# A minibinder against a Synechococcales PEP-CTERM protein

The binder covered a surface of a PEP-CTERM sorting domain-containing protein from Synechococcales that combined an arginine-bearing strand and loop, a hydrophobic patch around a tryptophan, and a run of alanines. All structures and outcomes here were computed rather than measured, with each change judged by how a predictive model rated the interface.

Target sequence: MTFETLAQHCKPFIPLLAAPAALLLSQGQAKAVLTYNIFESAGNVVLQTSGSLNLTGATIERNNRCGADGAIIASWALLCTGPNGTYPAYTITGPSSLAGSAAAAASRASGITTQLQGNNSLFSIDNAYVSNTPIISSAIFDSSTLAGFGFTTTGLIGTWTLVGTSETIRVMIGSPETRDGAAAAPGPLPLLGAGAAFGWSRRLRKRIATPLITQPQA

Starting binder sequence: RIKFNSKEELDEYLKKEFGPDKKEVVETDLAPSVEVLMLNSDPENPYALVEDPEGRTYIIEGDSLTQAQ

Predicted complex (target, then binder):
Amino acid sequence: MTFETLAQHCKPFIPLLAAPAALLLSQGQAKAVLTYNIFESAGNVVLQTSGSLNLTGATIERNNRCGADGAIIASWALLCTGPNGTYPAYTITGPSSLAGSAAAAASRASGITTQLQGNNSLFSIDNAYVSNTPIISSAIFDSSTLAGFGFTTTGLIGTWTLVGTSETIRVMIGSPETRDGAAAAPGPLPLLGAGAAFGWSRRLRKRIATPLITQPQA
Amino acid sequence: RIKFNSKEELDEYLKKEFGPDKKEVVETDLAPSVEVLMLNSDPENPYALVEDPEGRTYIIEGDSLTQAQ
């Protein structure tokens, strides 16, 4: 079909403007809400972050640490992803506990360190985190279920605000879509080479991996 | 993760991590062999999560012990 040819027809590019839309690459930011997604996958519970935060204006109170590589303690509204570490903690307001009975350290964790702890009103994140970039980290709890953790309600179960900002953090039960499909920073292009490499461009972002259910069983 | 084979070993470890004024943890319900899954020795937020051989977890906070799961 030829509907792409029409795209080339966009005239909105008033050339003399020069401030090419390219300039707005930095606009590829994901949505600003940090979301902790808790869901079942392959017989495990996964705690996975998505979204981003802008920490400008946020109030630093002190350092904090999880004490494990990933964890959930529902009665404390404590959620940790990524490896254990001591990092700056920002003051938050919101619930001091979550419904549920989970109290577990993860079997493994990866990505950038984060720690939400509602009962102390603190949120900490790796001090190398750059505001407005995706927060990508996780913690996996082997041989666990949402029901065993007492997470019986799907959807939003808690929301916090970073003091000094309008930024929010939320916890969602269930498998919401990740924001990977959003505006990942586009590659460099003058678009010239776009069509040429018709095999080339598939290798990266394809989570096309449709199959998958039988993850490796060890 | 650190495993202990007696309450005395756990108490000594926790006193070392939390400071000399830490009272001994109740152990009447805790199995002799436990594994420490989480430890935060920050004096403003001290806690540990331990697991017994049957998979039950317990939160230790100050001198309190509560079975968590």

Mutations were always in the binder. Each design was built on, and compared with, the current lead, initially the starting sequence.

## The second strand and the C-terminus

The first design was L37F+L39F+Q69N. L37 had rested on target A105, L39 had paired backbones with target G67, and Q69 had touched target A102 and hydrogen-bonded to the A103 and G148 backbones. It was a far poorer predicted binder. No reliable pose emerged, and no single mutation could be blamed.

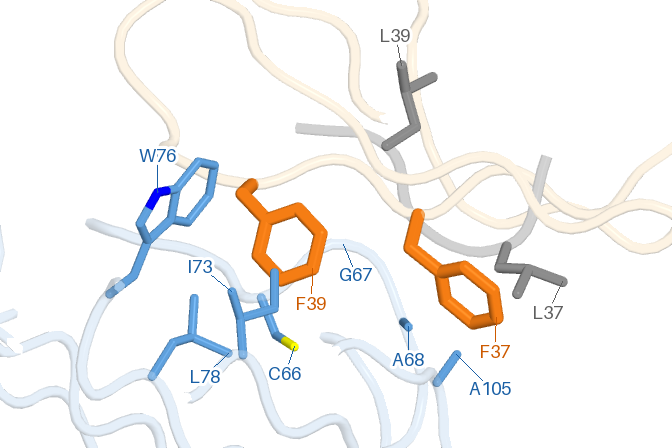
L37F and L39F with target G67, I73 and A105, with old side chains gray, new ones orange and target residues blue. Throughout, dashed lines are the polar contacts of just the one model drawn; the description keeps to bonds found in a majority of the models.

N40I+T57R+Q69F replaced the same terminal glutamine, along with N40 and T57, which had hydrogen-bonded to the backbones of target R65 and A103, respectively. The combination was expected to hurt badly. Its placement was uncertain, but isoleucine could not have reproduced a side-chain hydrogen bond at position 40.

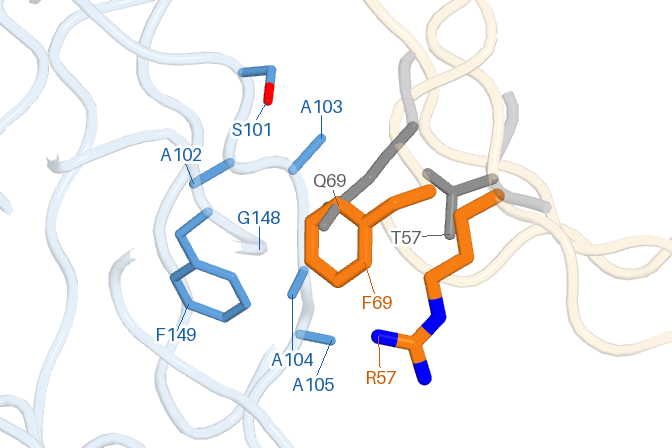
T57R and Q69F with target S101 to A105, G148 and F149.

## The loop facing R65 and its flanking strands

P46Q changed a loop proline that had no stable contact with the target. This design came out ahead in the prediction and became the current lead. Q46 made no stable contact either, but binder S41 gained a hydrogen bond and D42 a salt bridge to target R65, while N40 stopped packing against it. Removing the rigid proline may have let the loop settle around the arginine.

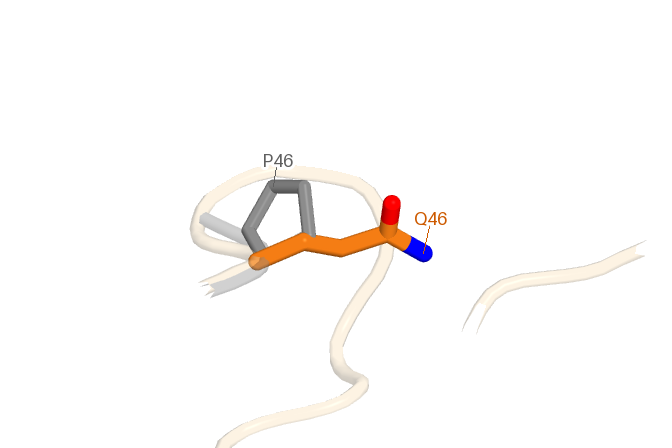
P46Q, with no target residue close enough to draw.

In L37Q+D42N+I59Y, the old residues had touched target A105, R65 and W76, respectively. The result fell far behind in the prediction, with no dependable pose. Losing the charge opposite R65 or making the hydrophobic contacts more polar could have contributed.

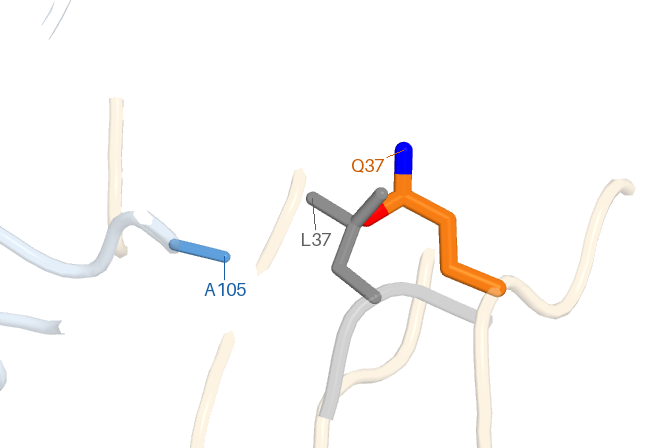
L37Q with target A105.

L37A+L39F+Q69R altered the residues beside target A105 and G67, plus Q69, which in the current lead met the target's A103 backbone and F149. It was predicted to be strongly deleterious, and the binder could not be placed reliably. It shared L39F with the first design, which made that mutation a suspect without isolating it.

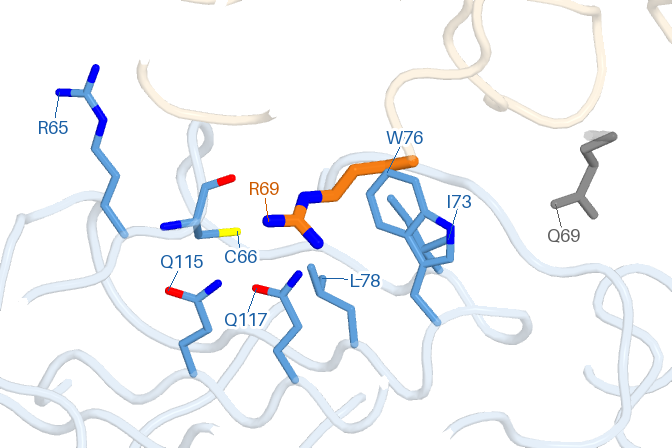
Q69R with target R65, W76 and Q117.

L39H alone changed the residue whose backbone paired with target G67. The design was a poorer predicted binder. H39 kept the backbone hydrogen bond, so the contacts did not explain the drop; a ring-shaped side chain may have suited this strand position less well.

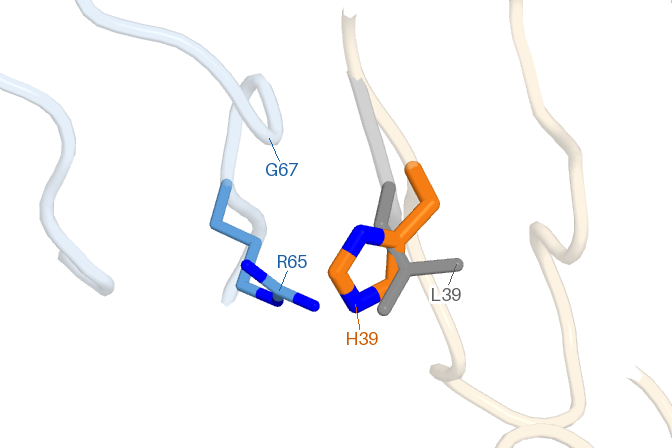
L39H with target R65 and G67.

S41W+E44L+Q69A replaced a serine bonded to target R65, a glutamate lying against target R62, and the glutamine at target A103 and F149. Together these were expected to hurt greatly. No trustworthy pose remained, though greasy side chains plausibly made poor partners for the arginines.

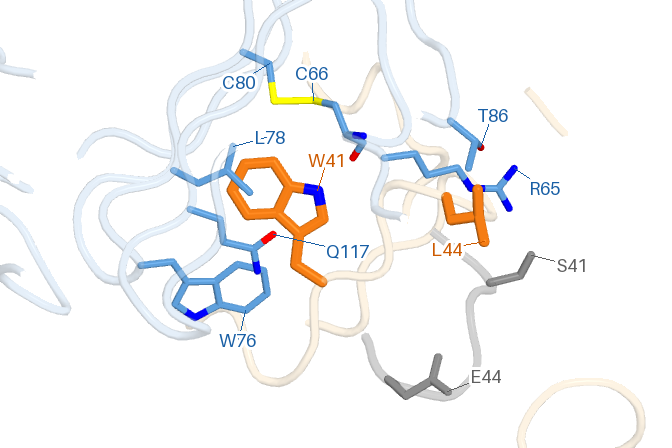
S41W and E44L with target R65, W76 and Q117.

## The W76 patch and the alanine run

Y47I+I59T+A68L changed both Y47 and I59, which had packed against target W76. Y47 had also bonded to the target's R65 and C66 backbones, while binder A68 had only grazed target S101 and A103. The design came out far behind in the prediction. Its pose was unresolved, but smaller side chains at 47 and 59 may have covered the tryptophan too thinly.

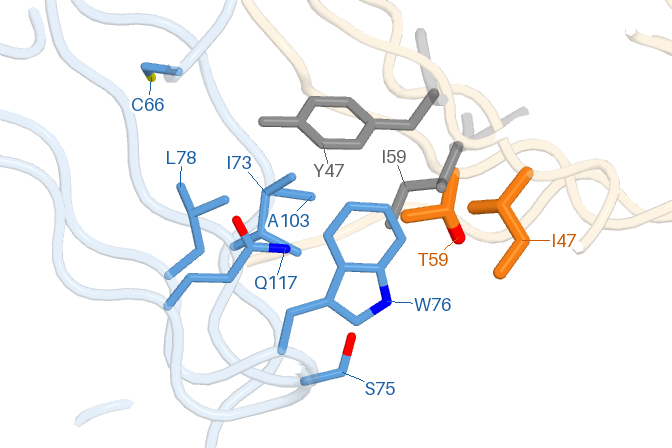
Y47I and I59T with target C66, I73 and W76.

L49F enlarged a leucine that had sat against target A103 and A104. This mutation was predicted to be strongly deleterious. F49 touched the same alanines, and N40 regained its packing on target R65. However, binder T57 lost its bond to the target's A103 backbone, and S41 and D42 lost theirs to R65. The ring was probably too bulky for this close fit, disturbing contacts elsewhere.

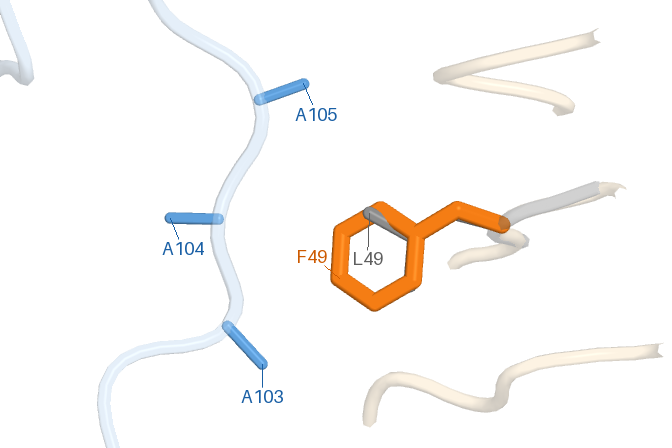
L49F with target A103, A104 and A105.

## Backbone contacts from R65 to G67

R1I+N40D+E61M replaced residues that had bonded to the target's A106 and R65 backbones and packed on its W76, respectively. The outcome was a much poorer predicted binder, without a credible pose. Aspartate lacks asparagine's hydrogen-bond donor, which may have mattered, though the other mutations could equally have been responsible.

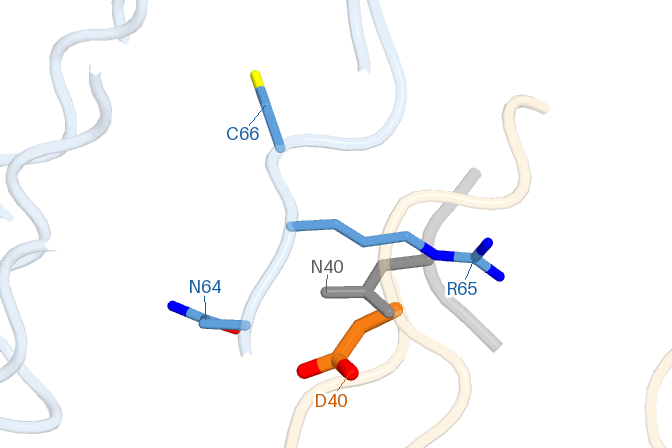
N40D with target N64, R65 and C66.

L39Y+Y47H+Q69Y changed the partner of target G67, the tyrosine spanning target R65, C66 and W76, and the glutamine at target A103 and F149. These mutations were expected to hurt severely. The binder had no settled position; a ring at 39 and a shorter side chain at 47 were both possible causes.

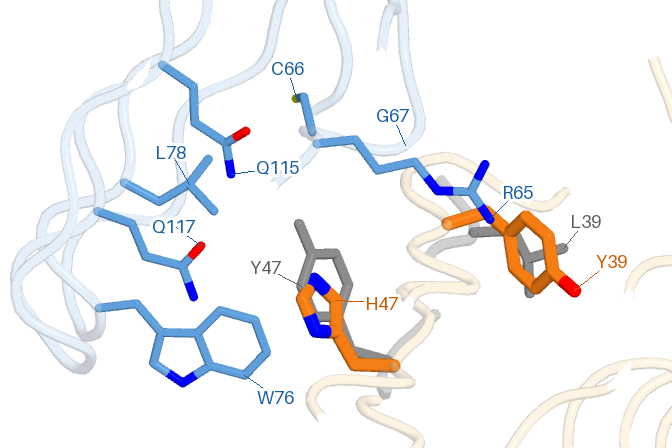
L39Y and Y47H with target R65, C66, G67 and W76.

In V26T+L39V+S41P, V26 had lacked stable target contacts, L39 had paired with target G67, and S41 had bonded to target R65. The set was predicted to be beneficial and became the current lead. V39 kept the pairing, P41 brushed R65, and N40 packed against R65 again. Binder N45 lost a bond to target N64, and Y47 its bond to the R65 backbone. Valine's preference for strands or proline's stiffening of the loop may have helped, but neither was tested alone.

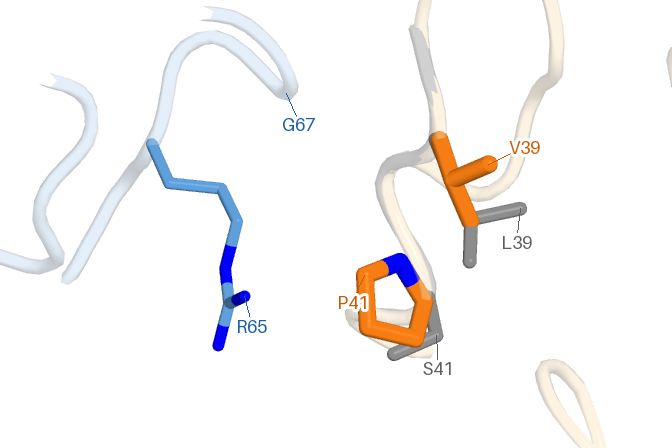
L39V and S41P with target R65 and G67.

## The C-terminus and position 57

N5D+K22A+Q69N combined changes at residues lacking stable target contacts with shortening of Q69, then bonded to the target's A103 and G148 backbones. This was a better predicted binder and took over as the current lead. N69 only skimmed target S101 and A103, while binder N45 recovered its bond to target N64. The terminal hydrogen bonds thus seemed dispensable, although the source of the gain was unclear.

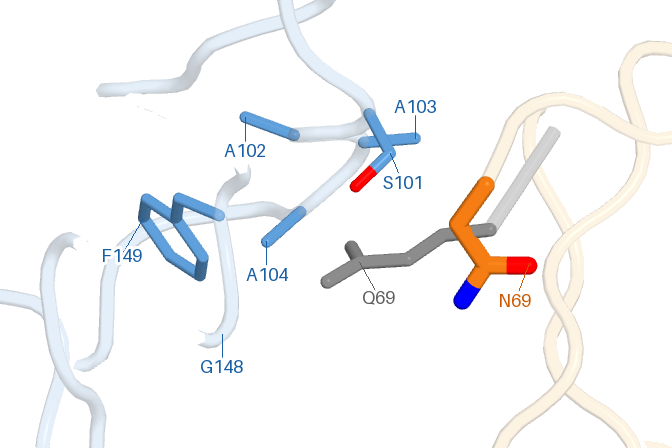
Q69N with target S101, A103 and G148.

E12A+E24P+T57K changed E12 and E24, neither in stable contact with the target, and T57, which had packed on target A103 and bonded to its backbone. The design was predicted to be roughly neutral and was not carried forward. K57 kept both interactions, suggesting some tolerance there. Binder M38 and Y47 gained contacts with target G67, perhaps offsetting those lost from M38 to target C66 and from P41 and D42 to target R65.

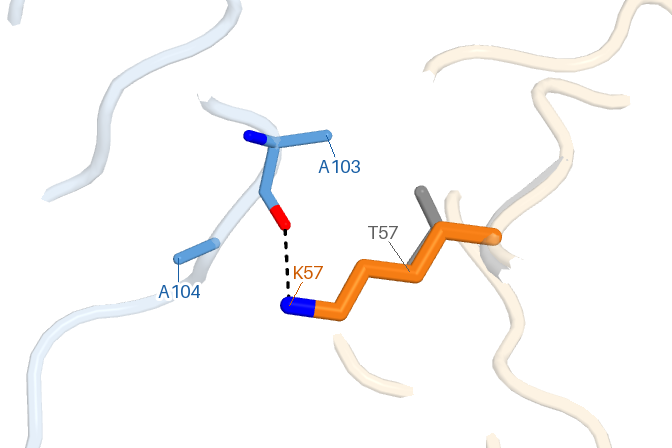
T57K with target A103 and A104.

## Position 47 and the neighbouring loop

D42Q+Y47F+T57L replaced the aspartate salt-bridged to target R65 and the residues bonded to the target's C66 and A103 backbones. It finished far behind in the prediction. Q42 packed on target N64 and R65, F47 on W76 and L57 on A103, but those polar interactions were gone, as was L49's contact with A103. Packing apparently could not replace the missing charge and hydroxyl groups.

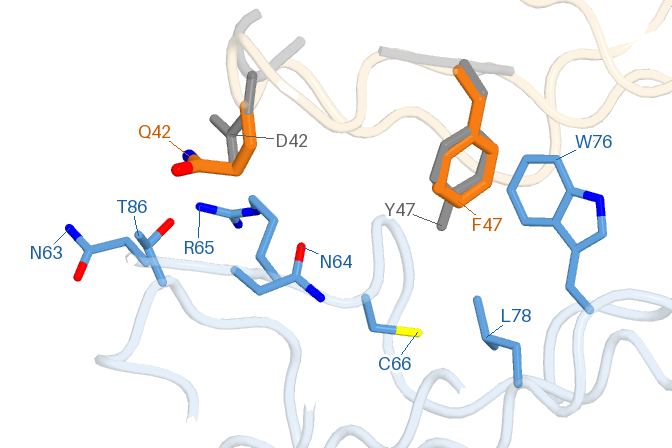
D42Q and Y47F with target N64, R65, C66 and W76.

P41I+Y47Q+L49V altered the residues at target R65, at C66 and W76, and at A103 and A104, respectively. The combination was expected to hurt considerably, and the pose shifted. I41 stayed on R65, Q47 kept W76 but traded C66 for bonds to target Q117, N119 and N120, and V49 moved to target I73 and W76. Binder N40 lost R65 and M38 lost target A71, suggesting that the new bonds did not make up for the displacement.

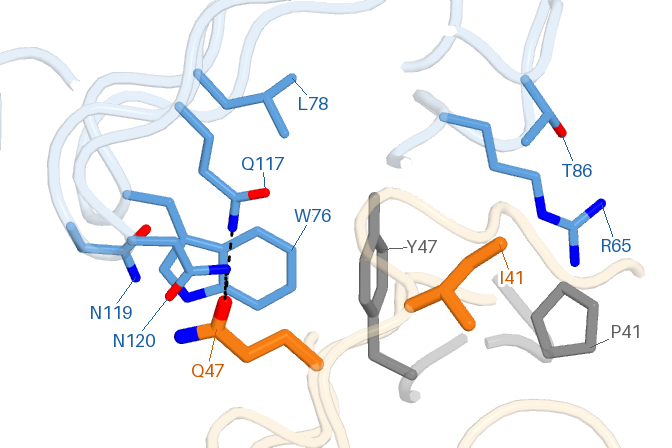
P41I and Y47Q with target R65, W76, Q117, N119 and N120.

## What the target wanted

The best design carried N5D+K22A+V26T+L39V+S41P+P46Q+Q69N. It was a far better predicted binder than the start, with a confidently modelled interface.

Final binder sequence: RIKFDSKEELDEYLKKEFGPDAKEVTETDLAPSVEVLMVNPDPENQYALVEDPEGRTYIIEGDSLTQAN

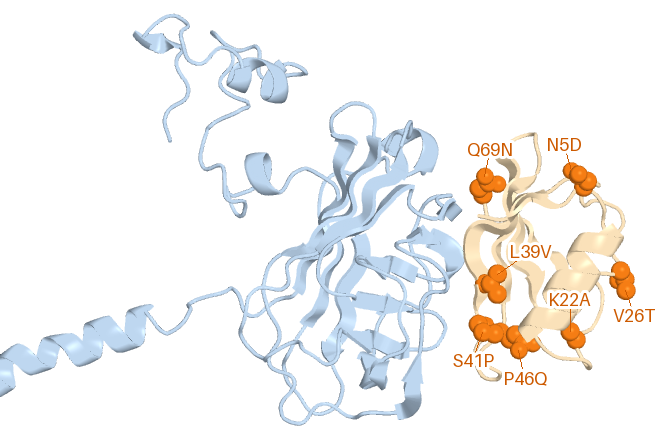
The final complex, with the target pale blue, the binder pale orange and side chains differing from the start as orange spheres.

The predictions favored backbone pairing with target G67 through a compact residue such as valine at binder position 39, with M38 covering target C66, A68, A71 and I73. Around target R62 to R65, the preferred loop held polar N40 and N45, acidic D42 and E44, proline at 41 and glutamine at 46. Target W76 was covered by binder Y47, I59 and E61, with the tyrosine also bonding to the target's C66 backbone. The alanine run suited leucine at 49 and a hydrogen-bond donor, threonine or lysine, at 57.

The predictions argued against rings at 39 and 49, replacing Y47, and stripping polar groups that met the target's backbone at 40 and 57. Only L39H and L49F showed such penalties in isolation; the other cautions rested on combined mutations.